Designing a minibinder for an ECF sigma factor

How can a small helical protein grip a surface where exposed hydrocarbon lies among charges of both signs? Covering nonpolar side chains is usually favorable, but nearby charges lose water in the process and need partners. This is the problem posed by a largely helical site on an RNA polymerase sigma-70 factor (ECF subfamily) from Actinomycetota. All structures and binding effects described here are computed, not measured.

Target sequence: MTAFERSDDELVSAARQGDAAAMDALLRRHYDRVHAVCRRIAGSTRDADDAAQEAMIRIVRNLDKFDGRSAFGTWAYRIATNTSLDELRKRKRRPQLHSVPDDDEQHGMPEQADELSHRVVESVADRLAIDDALAELPDDFRIPVVMRDVGDLDYAEIADELGVPVGTVKSRIARGRKMLVERLGNRTPDPERPTPERRDGPPPPRPPDTT

Starting binder, 70 residues: MSEEEAKKIAEKIFRDVVEGAGGSSDPRAKNVLFELRLEQLAGYPREDRRRIRDLVKEMIKKYIEEEKKR

Structure prediction before any mutation:
């Protein structure tokens, strides 16, 4: 069988034995997904290219440490997440998470119960809407949400990577999830009511250009 | 992948979604967290991802229906 049809496990085993074609096939198979992860954390395609290249280097360097407890793609995905954070940290000297009051009063919506009818996100188009909504979140909220909900890092790992207390991580993730849900509620295609009401209201948090 | 493997993965994602959305009054939260966690399936073939996605969607739908009986 060609390298294209071999499983990830077979390719990993062969690559560990020095089979360069197996390593190349493994990396080519996973590159697009590694790049997609890097884009979600980095927020731009240009920065994602740099992070993805570094992630592939780290995958090669650490292949001997893959223990098979997870699928190879899952393991590579975690490396891509961590690599993207390192690149973001180098560029911004560590993402700053703002102190946000615990009691953040978003105004109550008096009678908007009808927005519940179209909350299921099911398609490729819905995935693009999630990516756009993530990109609109301030870094302080987007990064920990992606680390937790996409990268499956636990709160302690996130706190260590970001240099903030675990309590801050928990509060930022909770707020980031809420912000994401609100933005997707405004964006979800609804044959009944395509109205983005919050454009004129409170602007999204605008992180300053300074870090 | 086997049906049993797909079910185990789906159950983990379902539990993570419910727990991550726990305490939220916004019913959309479960669906948003569901879509975010589908990225954890990167590296699985498309057919397996679709199967797992469908399993999780059914688990969430049933969970929501049972919450409404209260």
């Amino acid at each position: 069988m060609t390298a294209f049809e071999r499983s990830d496990d077979e390719l990993v085993s062969a690559a560990r034995q020095g089979d360069a074609a197996a390593m190349d096939a493994l990396l080519r198979r996973h590159y697009d997904r590694v790049h997609a992860v890097c884009r979600r954390i980095a927020g731009s395609t240009r920065d994602a290219d740099d992070a993805a290249q570094e992630a592939m280097i780290r995958i090669v360097r650490n292949l001997d440490k893959f223990d098979g407890r997870s699928a190879f793609g899952t393991w590579a995905y975690r490396i891509a997440t961590n690599t993207s954070l390192d690149e973001l940290r180098k560029r911004k000297r560590r993402p700053q998470l703002h102190s946000v009051p615990d009691d953040d009063e978003q105004h109550g919506m008096p009678e908007q119960a009808d927005e519940l009818s179209h909350r299921v996100v099911e398609s490729v188009a819905d995935r693009l809407a999630i990516d756009d909504a993530l990109a609109e979140l301030p870094d302080d909220f987007r990064i920990p949400v992606v680390m937790r909900d996409v990268g499956d890092l636990d709160y302690a790992e996130i706190a260590d990577e970001l240099g903030v207390p675990v309590g801050t991580v928990k509060s930022r993730i909770a707020r980031g999830r809420k912000m994401l849900v609100e933005r997707l509620g405004n964006r979800t295609p609804d044959p009944e009511r395509p109205t983005p009401e919050r454009r004129d209201g409170p602007p999204p948090p605008r992180p300053p250009d300074t870090t | 992948m086997s049906e049993e493997e797909a079910k185990k993965i789906a159950e983990k994602i379902f539990r993570d979604v419910v727990e991550g959305a726990g305490g939220s009054s916004d019913p959309r939260a479960k669906n948003v967290l569901f879509e975010l966690r589908l990225e954890q399936l990167a590296g699985y073939p498309r057919e397996d991802r679709r199967r797992i996605r469908d399993l999780v969607k059914e688990m969430i739908k049933k969970y929501i229906e049972e919450e409404k009986k209260r």

The binder's second helix makes most of the starting contacts. Mutations are always in the binder, and target residues are identified as such. Each variant is made from the running best, initially the starting design, and compared with it.

Q: What does R28K/V32L/E39V/R53S do? R28 lies near target R119, V32 rests on target L180, V181 and L184, E39 forms salt bridges with target R40 and R127, and R53 grazes target E122.

A: Predicted affinity is lower, so the starting design stays. L32 keeps the same partners, K28 brushes target V181 and G185, and S53 has no stable contact. V39 meets target A36 and V150 without the salt bridges. That loss may matter, but no mutation is isolated.

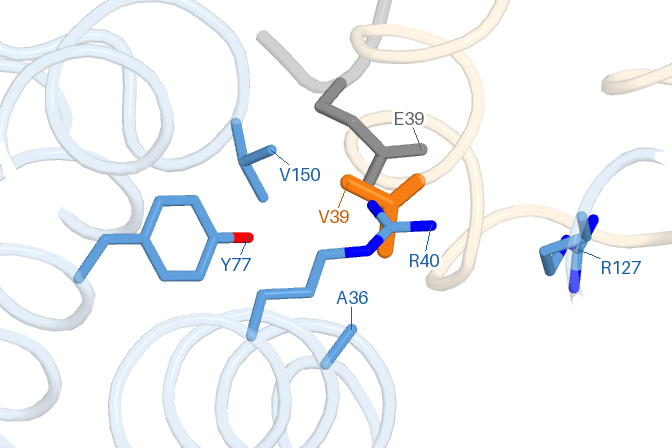
E39V is shown near target R40, R127 and V150, with the old side chain gray, the new one orange and target residues blue. Only one of the repeated predictions is pictured each time, with dashes for its possible hydrogen bonds; some don't hold up in repeat predictions, and the text doesn't count them.

Q: What about R28F/E39P? In the second helix, R28 faces a like charge in target R119, while E39 pairs with target R40 and R127.

A: Predicted affinity is higher, and this becomes the running best. The binder shifts, setting F28 against target V181, L184 and G185, and P39 against target V150. Trading charge repulsion for aromatic packing plausibly outweighs the lost salt bridges, though either mutation could contribute.

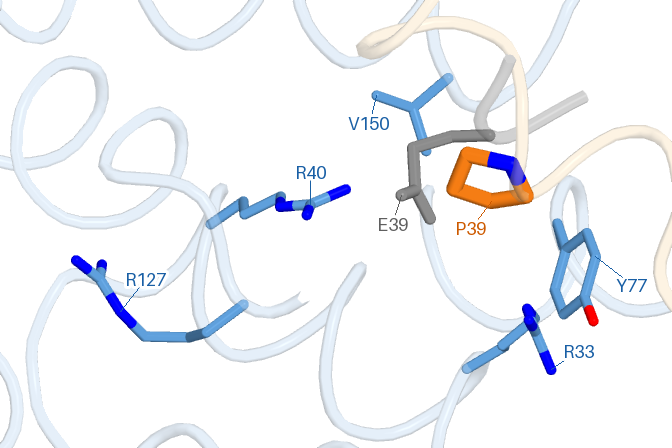
E39P is shown with target R40, R127 and V150.

Q: How does K12Y/V32Y/R37Y/P45L fare? K12 and R37 pair with target D152 and D149 respectively, V32 contacts target L180, V181 and L184, and loop residue P45 has no regular partner.

A: Predicted affinity is much lower, and no reliable binding arrangement emerges. Tyrosine may crowd the space valine filled, and it cannot replace either salt bridge.

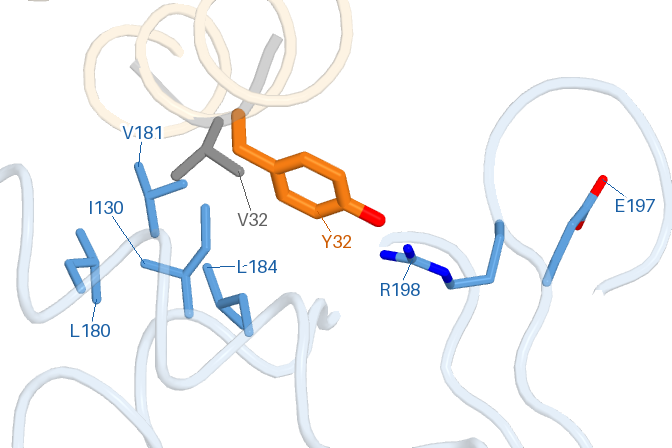
V32Y is overlaid on the earlier pose beside target L180, V181 and L184.

Q: What follows from P27W/F28V? At the start of the second helix, P27 makes no lasting contact and F28 covers target V181, L184 and G185.

A: The pair is expected to reduce affinity greatly. W27 reaches target T188 and P191, but V28 retains only target G185. Valine is probably too short to cover the hydrophobic patch.

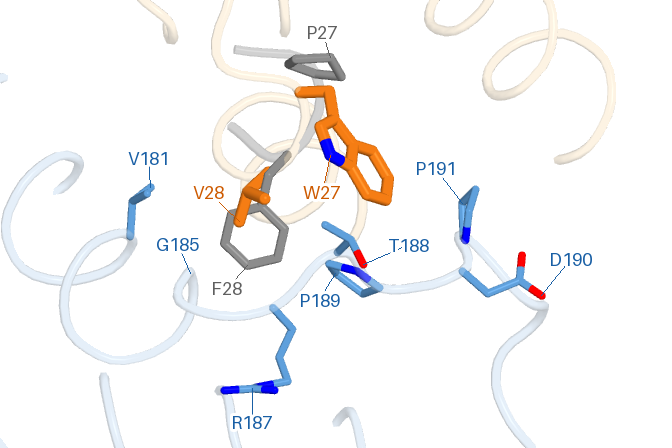
P27W/F28V is shown with target V181, G185, T188 and P191.

Q: What happens with F28D/R37Y/Q40H/E67K? F28 covers that patch, R37 pairs with target D149, Q40 hydrogen-bonds to the same aspartate's backbone, and third-helix E67 has no stable contact.

A: Predicted affinity is far lower, and the binder cannot be placed with confidence. Likely costs include a carboxylate facing hydrocarbon and the loss of R37's charge.

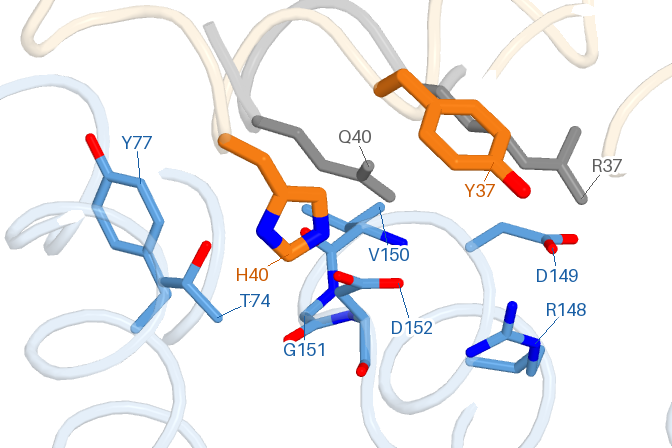
R37Y/Q40H is overlaid on the earlier pose near target R148, D149 and D152.

Q: And D26P/F28D/A29S/Q40K? Loop residue D26 grazes target V181, F28 and A29 rest against it, and Q40 bonds to the backbone of target D149.

A: These mutations are expected to reduce affinity sharply. With no dependable pose, the cause is uncertain, but aspartate and serine seem poorly suited to a nonpolar surface.

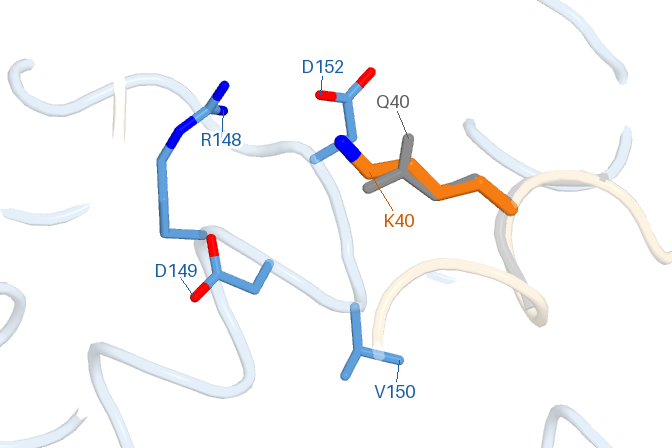
Q40K is overlaid on the earlier pose near target D149, V150 and D152.

Q: What is the effect of F28S/E35A/P39E/K68E? F28 covers the hydrophobic patch, E35 touches target I130, P39 touches target V150, and K68 lacks a steady partner.

A: Predicted affinity is much lower. E39 regains salt bridges to target R40 and R127, and A35 meets target V124, but S28 only skims target V181 and G185. The restored bridges apparently cannot offset the other changes, including loss of the ring.

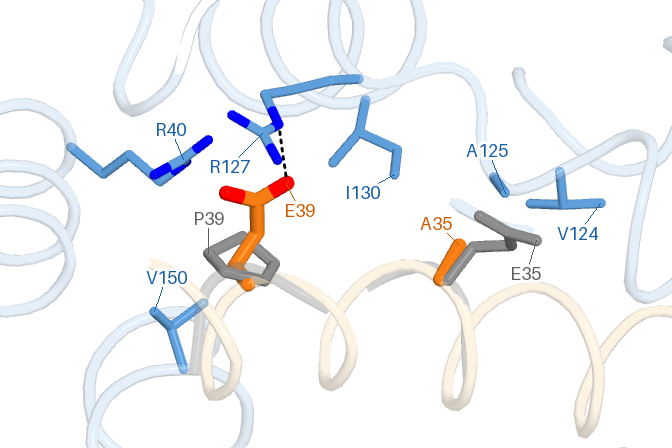
E35A/P39E is shown near target R40, V124 and R127, with the old binder laid onto the new pose.

Q: How does G20A/F28V/L33I/R37D compare? G20 grazes target R177, L33 leans on it, F28 covers the patch, and R37 pairs with target D149.

A: Predicted affinity is far lower, with no trustworthy pose. D37 would put a negative charge beside target D149, perhaps compounding the smaller side chain at position 28.

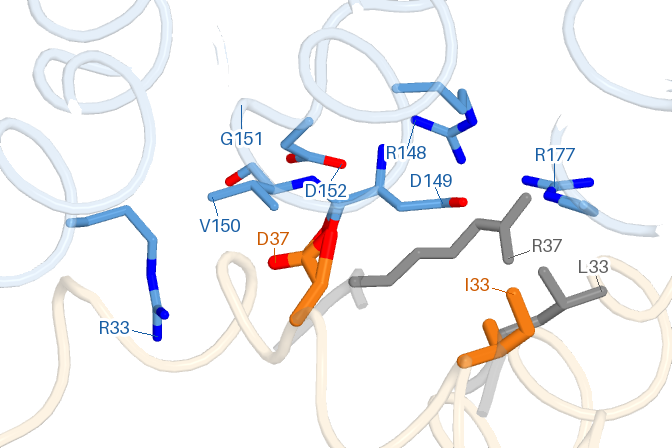
L33I/R37D is shown with target D149, D152 and R177.

Q: What does G20I do alone? This first-helix glycine lies just within reach of target R177.

A: It is expected to reduce affinity greatly. I20 presses against target R177 and the binder shifts, gaining some hydrophobic contacts but losing the salt bridges from K12 to target D152 and D16 to target R148. The added bulk probably displaces the first helix.

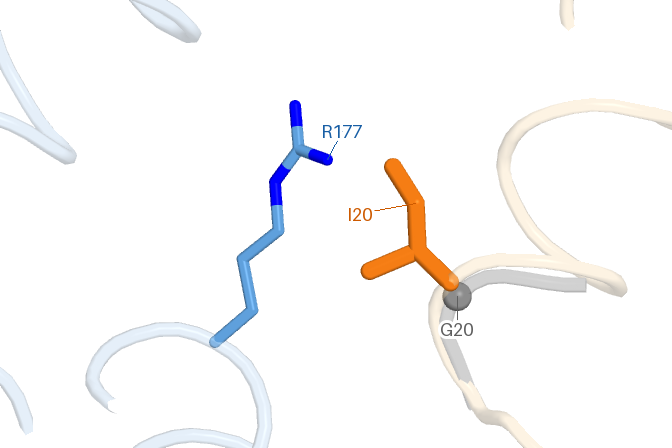
G20I is shown beside target R177, with the old binder laid onto the new pose.

Q: What about G20W/E35L/G43K/P45Y? G20 skims target R177 and E35 contacts target I130. In the loop after the second helix, G43 brushes target D8, R29 and H30, while P45 has no regular partner.

A: Predicted affinity is much lower, and the binder's placement is uncertain. Tryptophan may be too bulky at position 20, and target R29 may repel K43.

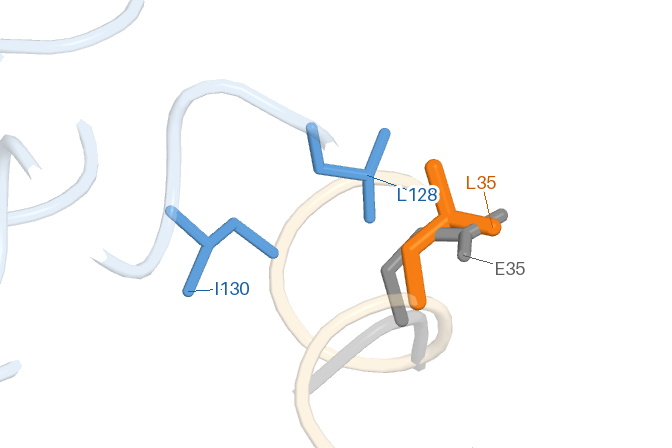
E35L is overlaid on the earlier pose beside target L128 and I130.

Q: How does G43P fare alone? The loop glycine makes only glancing contact with target D8, R29 and H30.

A: Predicted affinity is higher, and G43P joins the running best. The pose adjusts, with P43 nestled against target R29 and H30. Proline offers more packing surface and restricts the backbone, which may lessen the cost of ordering this loop.

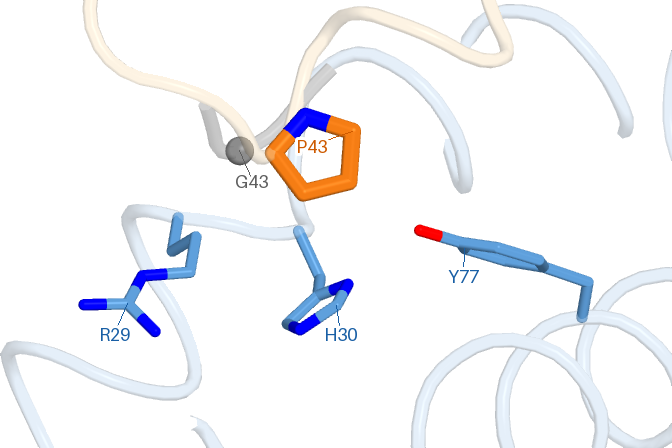
G43P is shown near target R29, H30 and Y77, with the old binder laid onto the new pose.

Q: What follows from A29Y/Q40W? A29 rests on target V181. Q40 lies against target R33 and D152, hydrogen-bonding through its own backbone to that arginine and also to the backbone of target D149.

A: The pair is expected to reduce affinity sharply. Y29 adds contact with target R177, and W40 bonds to the backbones of target D149 and V150. However, the bond to target R33 disappears and L36 leaves target V150. The large rings may disturb the helix's seating, although the contacts do not clearly explain so large a drop.

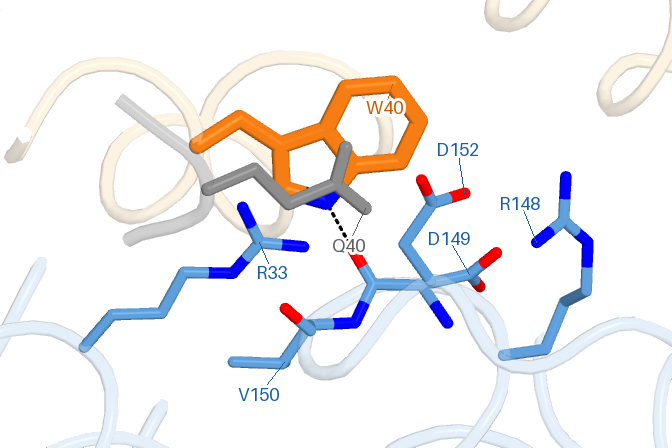
Q40W is shown with target R33, D149, V150 and D152.

Q: What happens with Q40V/R53I? Q40 links target R33 and D149 through hydrogen bonds, while third-helix R53 now has no stable contact.

A: Predicted affinity is far lower. V40 still touches target R33 but makes neither bond, and I53 meets target R119. Losing glutamine's reach and amide group is a likely cause, though R53I may share responsibility.

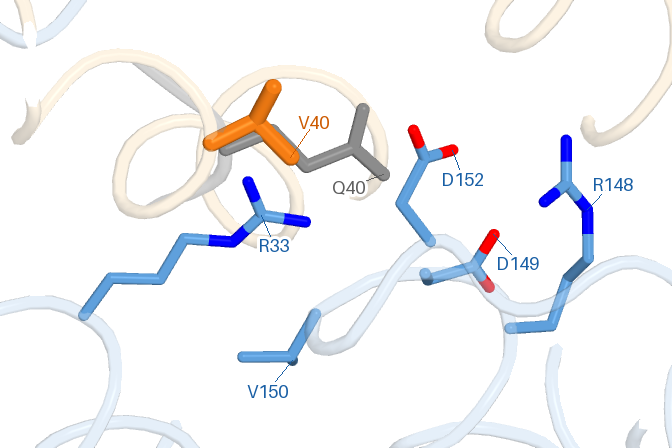
Q40V is shown with target R33, D149 and D152.

Q: And D16N/Q40E/A42S/P43G? D16 sits near the like charge of target D152, Q40 bonds to target R33 and D149, A42 contacts target D32 and R33, and P43 rests on target R29 and H30.

A: This set is expected to reduce affinity greatly. N16 hydrogen-bonds to target R148 and S42 touches target D32, but E40 loses glutamine's bonds and G43 loses proline's packing. Glutamate's charged side chain cannot donate a hydrogen bond and probably suits these acidic neighbors poorly.

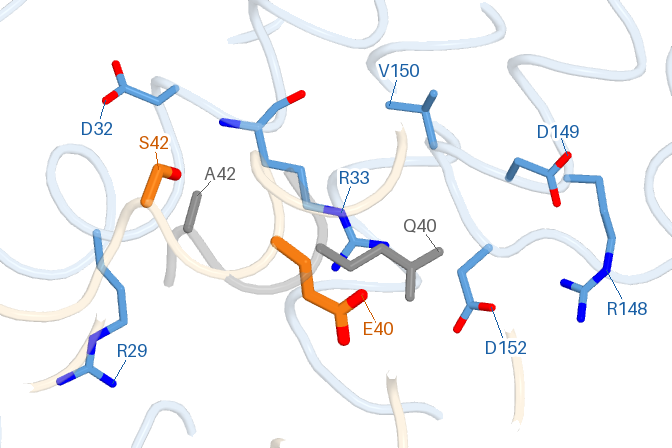
Q40E/A42S is shown with target D32, R33, D149 and D152.

Q: What does G22A/K30L/E35K/A42S do? Loop residue G22 and second-helix K30 lack steady partners, E35 contacts target I130, and A42 touches target D32 and R33.

A: It is expected to enhance affinity and becomes the running best. In a shifted pose, K35 forms a salt bridge with target D126 and S42 hydrogen-bonds to the backbone of target R33, while L36 leaves target V150. A22 and L30 make no lasting contact. The new polar interactions plausibly explain the gain, but neither is tested alone.

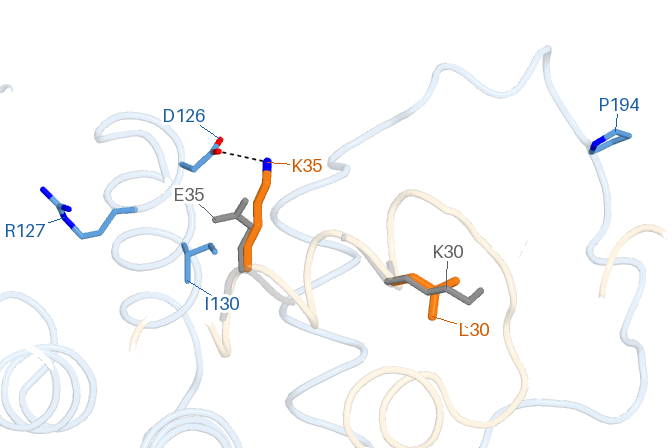
K30L/E35K is shown with target D126, R127 and I130.

The overall best design carries G22A/R28F/K30L/E35K/E39P/A42S/G43P. Its predicted affinity is much higher than the starting design's, and its interface is modelled with confidence.

Final sequence: MSEEEAKKIAEKIFRDVVEGAAGSSDPFALNVLFKLRLPQLSPYPREDRRRIRDLVKEMIKKYIEEEKKR

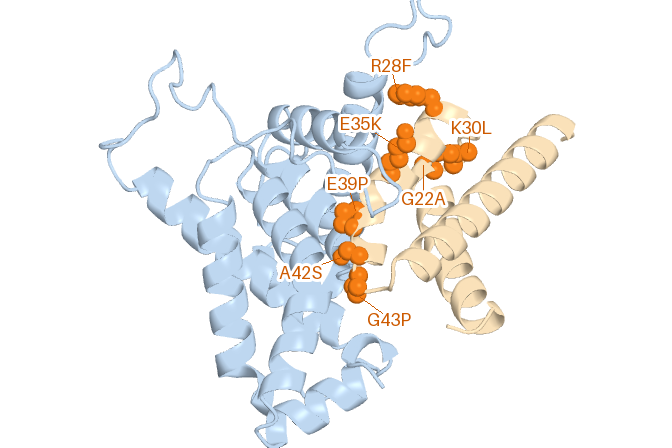
The final complex shows the target in pale blue and the binder in pale orange, with side chains that differ from the start as orange spheres.

The predictions favor a second helix that matches the target's changing chemistry along its length. At one end, they favor phenylalanine at position 28, with compact A29 and V32, over target L180, V181 and L184. The middle combines nonpolar L33, L36 and P39 with positive side chains at 35 and 37, facing target D126 and D149. At the other end, Q40 and S42 supply neutral hydrogen-bonding groups, and the loop's P43 rests on target R29 and H30. From the first helix, K12 and D16 pair with target D152 and R148.

The clearest evidence, from single mutations, favors proline over glycine at 43 and glycine over isoleucine at 20. More tentatively, because these mutations come in groups, the predictions disfavor small or polar residues at 28, bulky rings at 29 and 32, removing the positive charge at 37, and replacing glutamine at 40.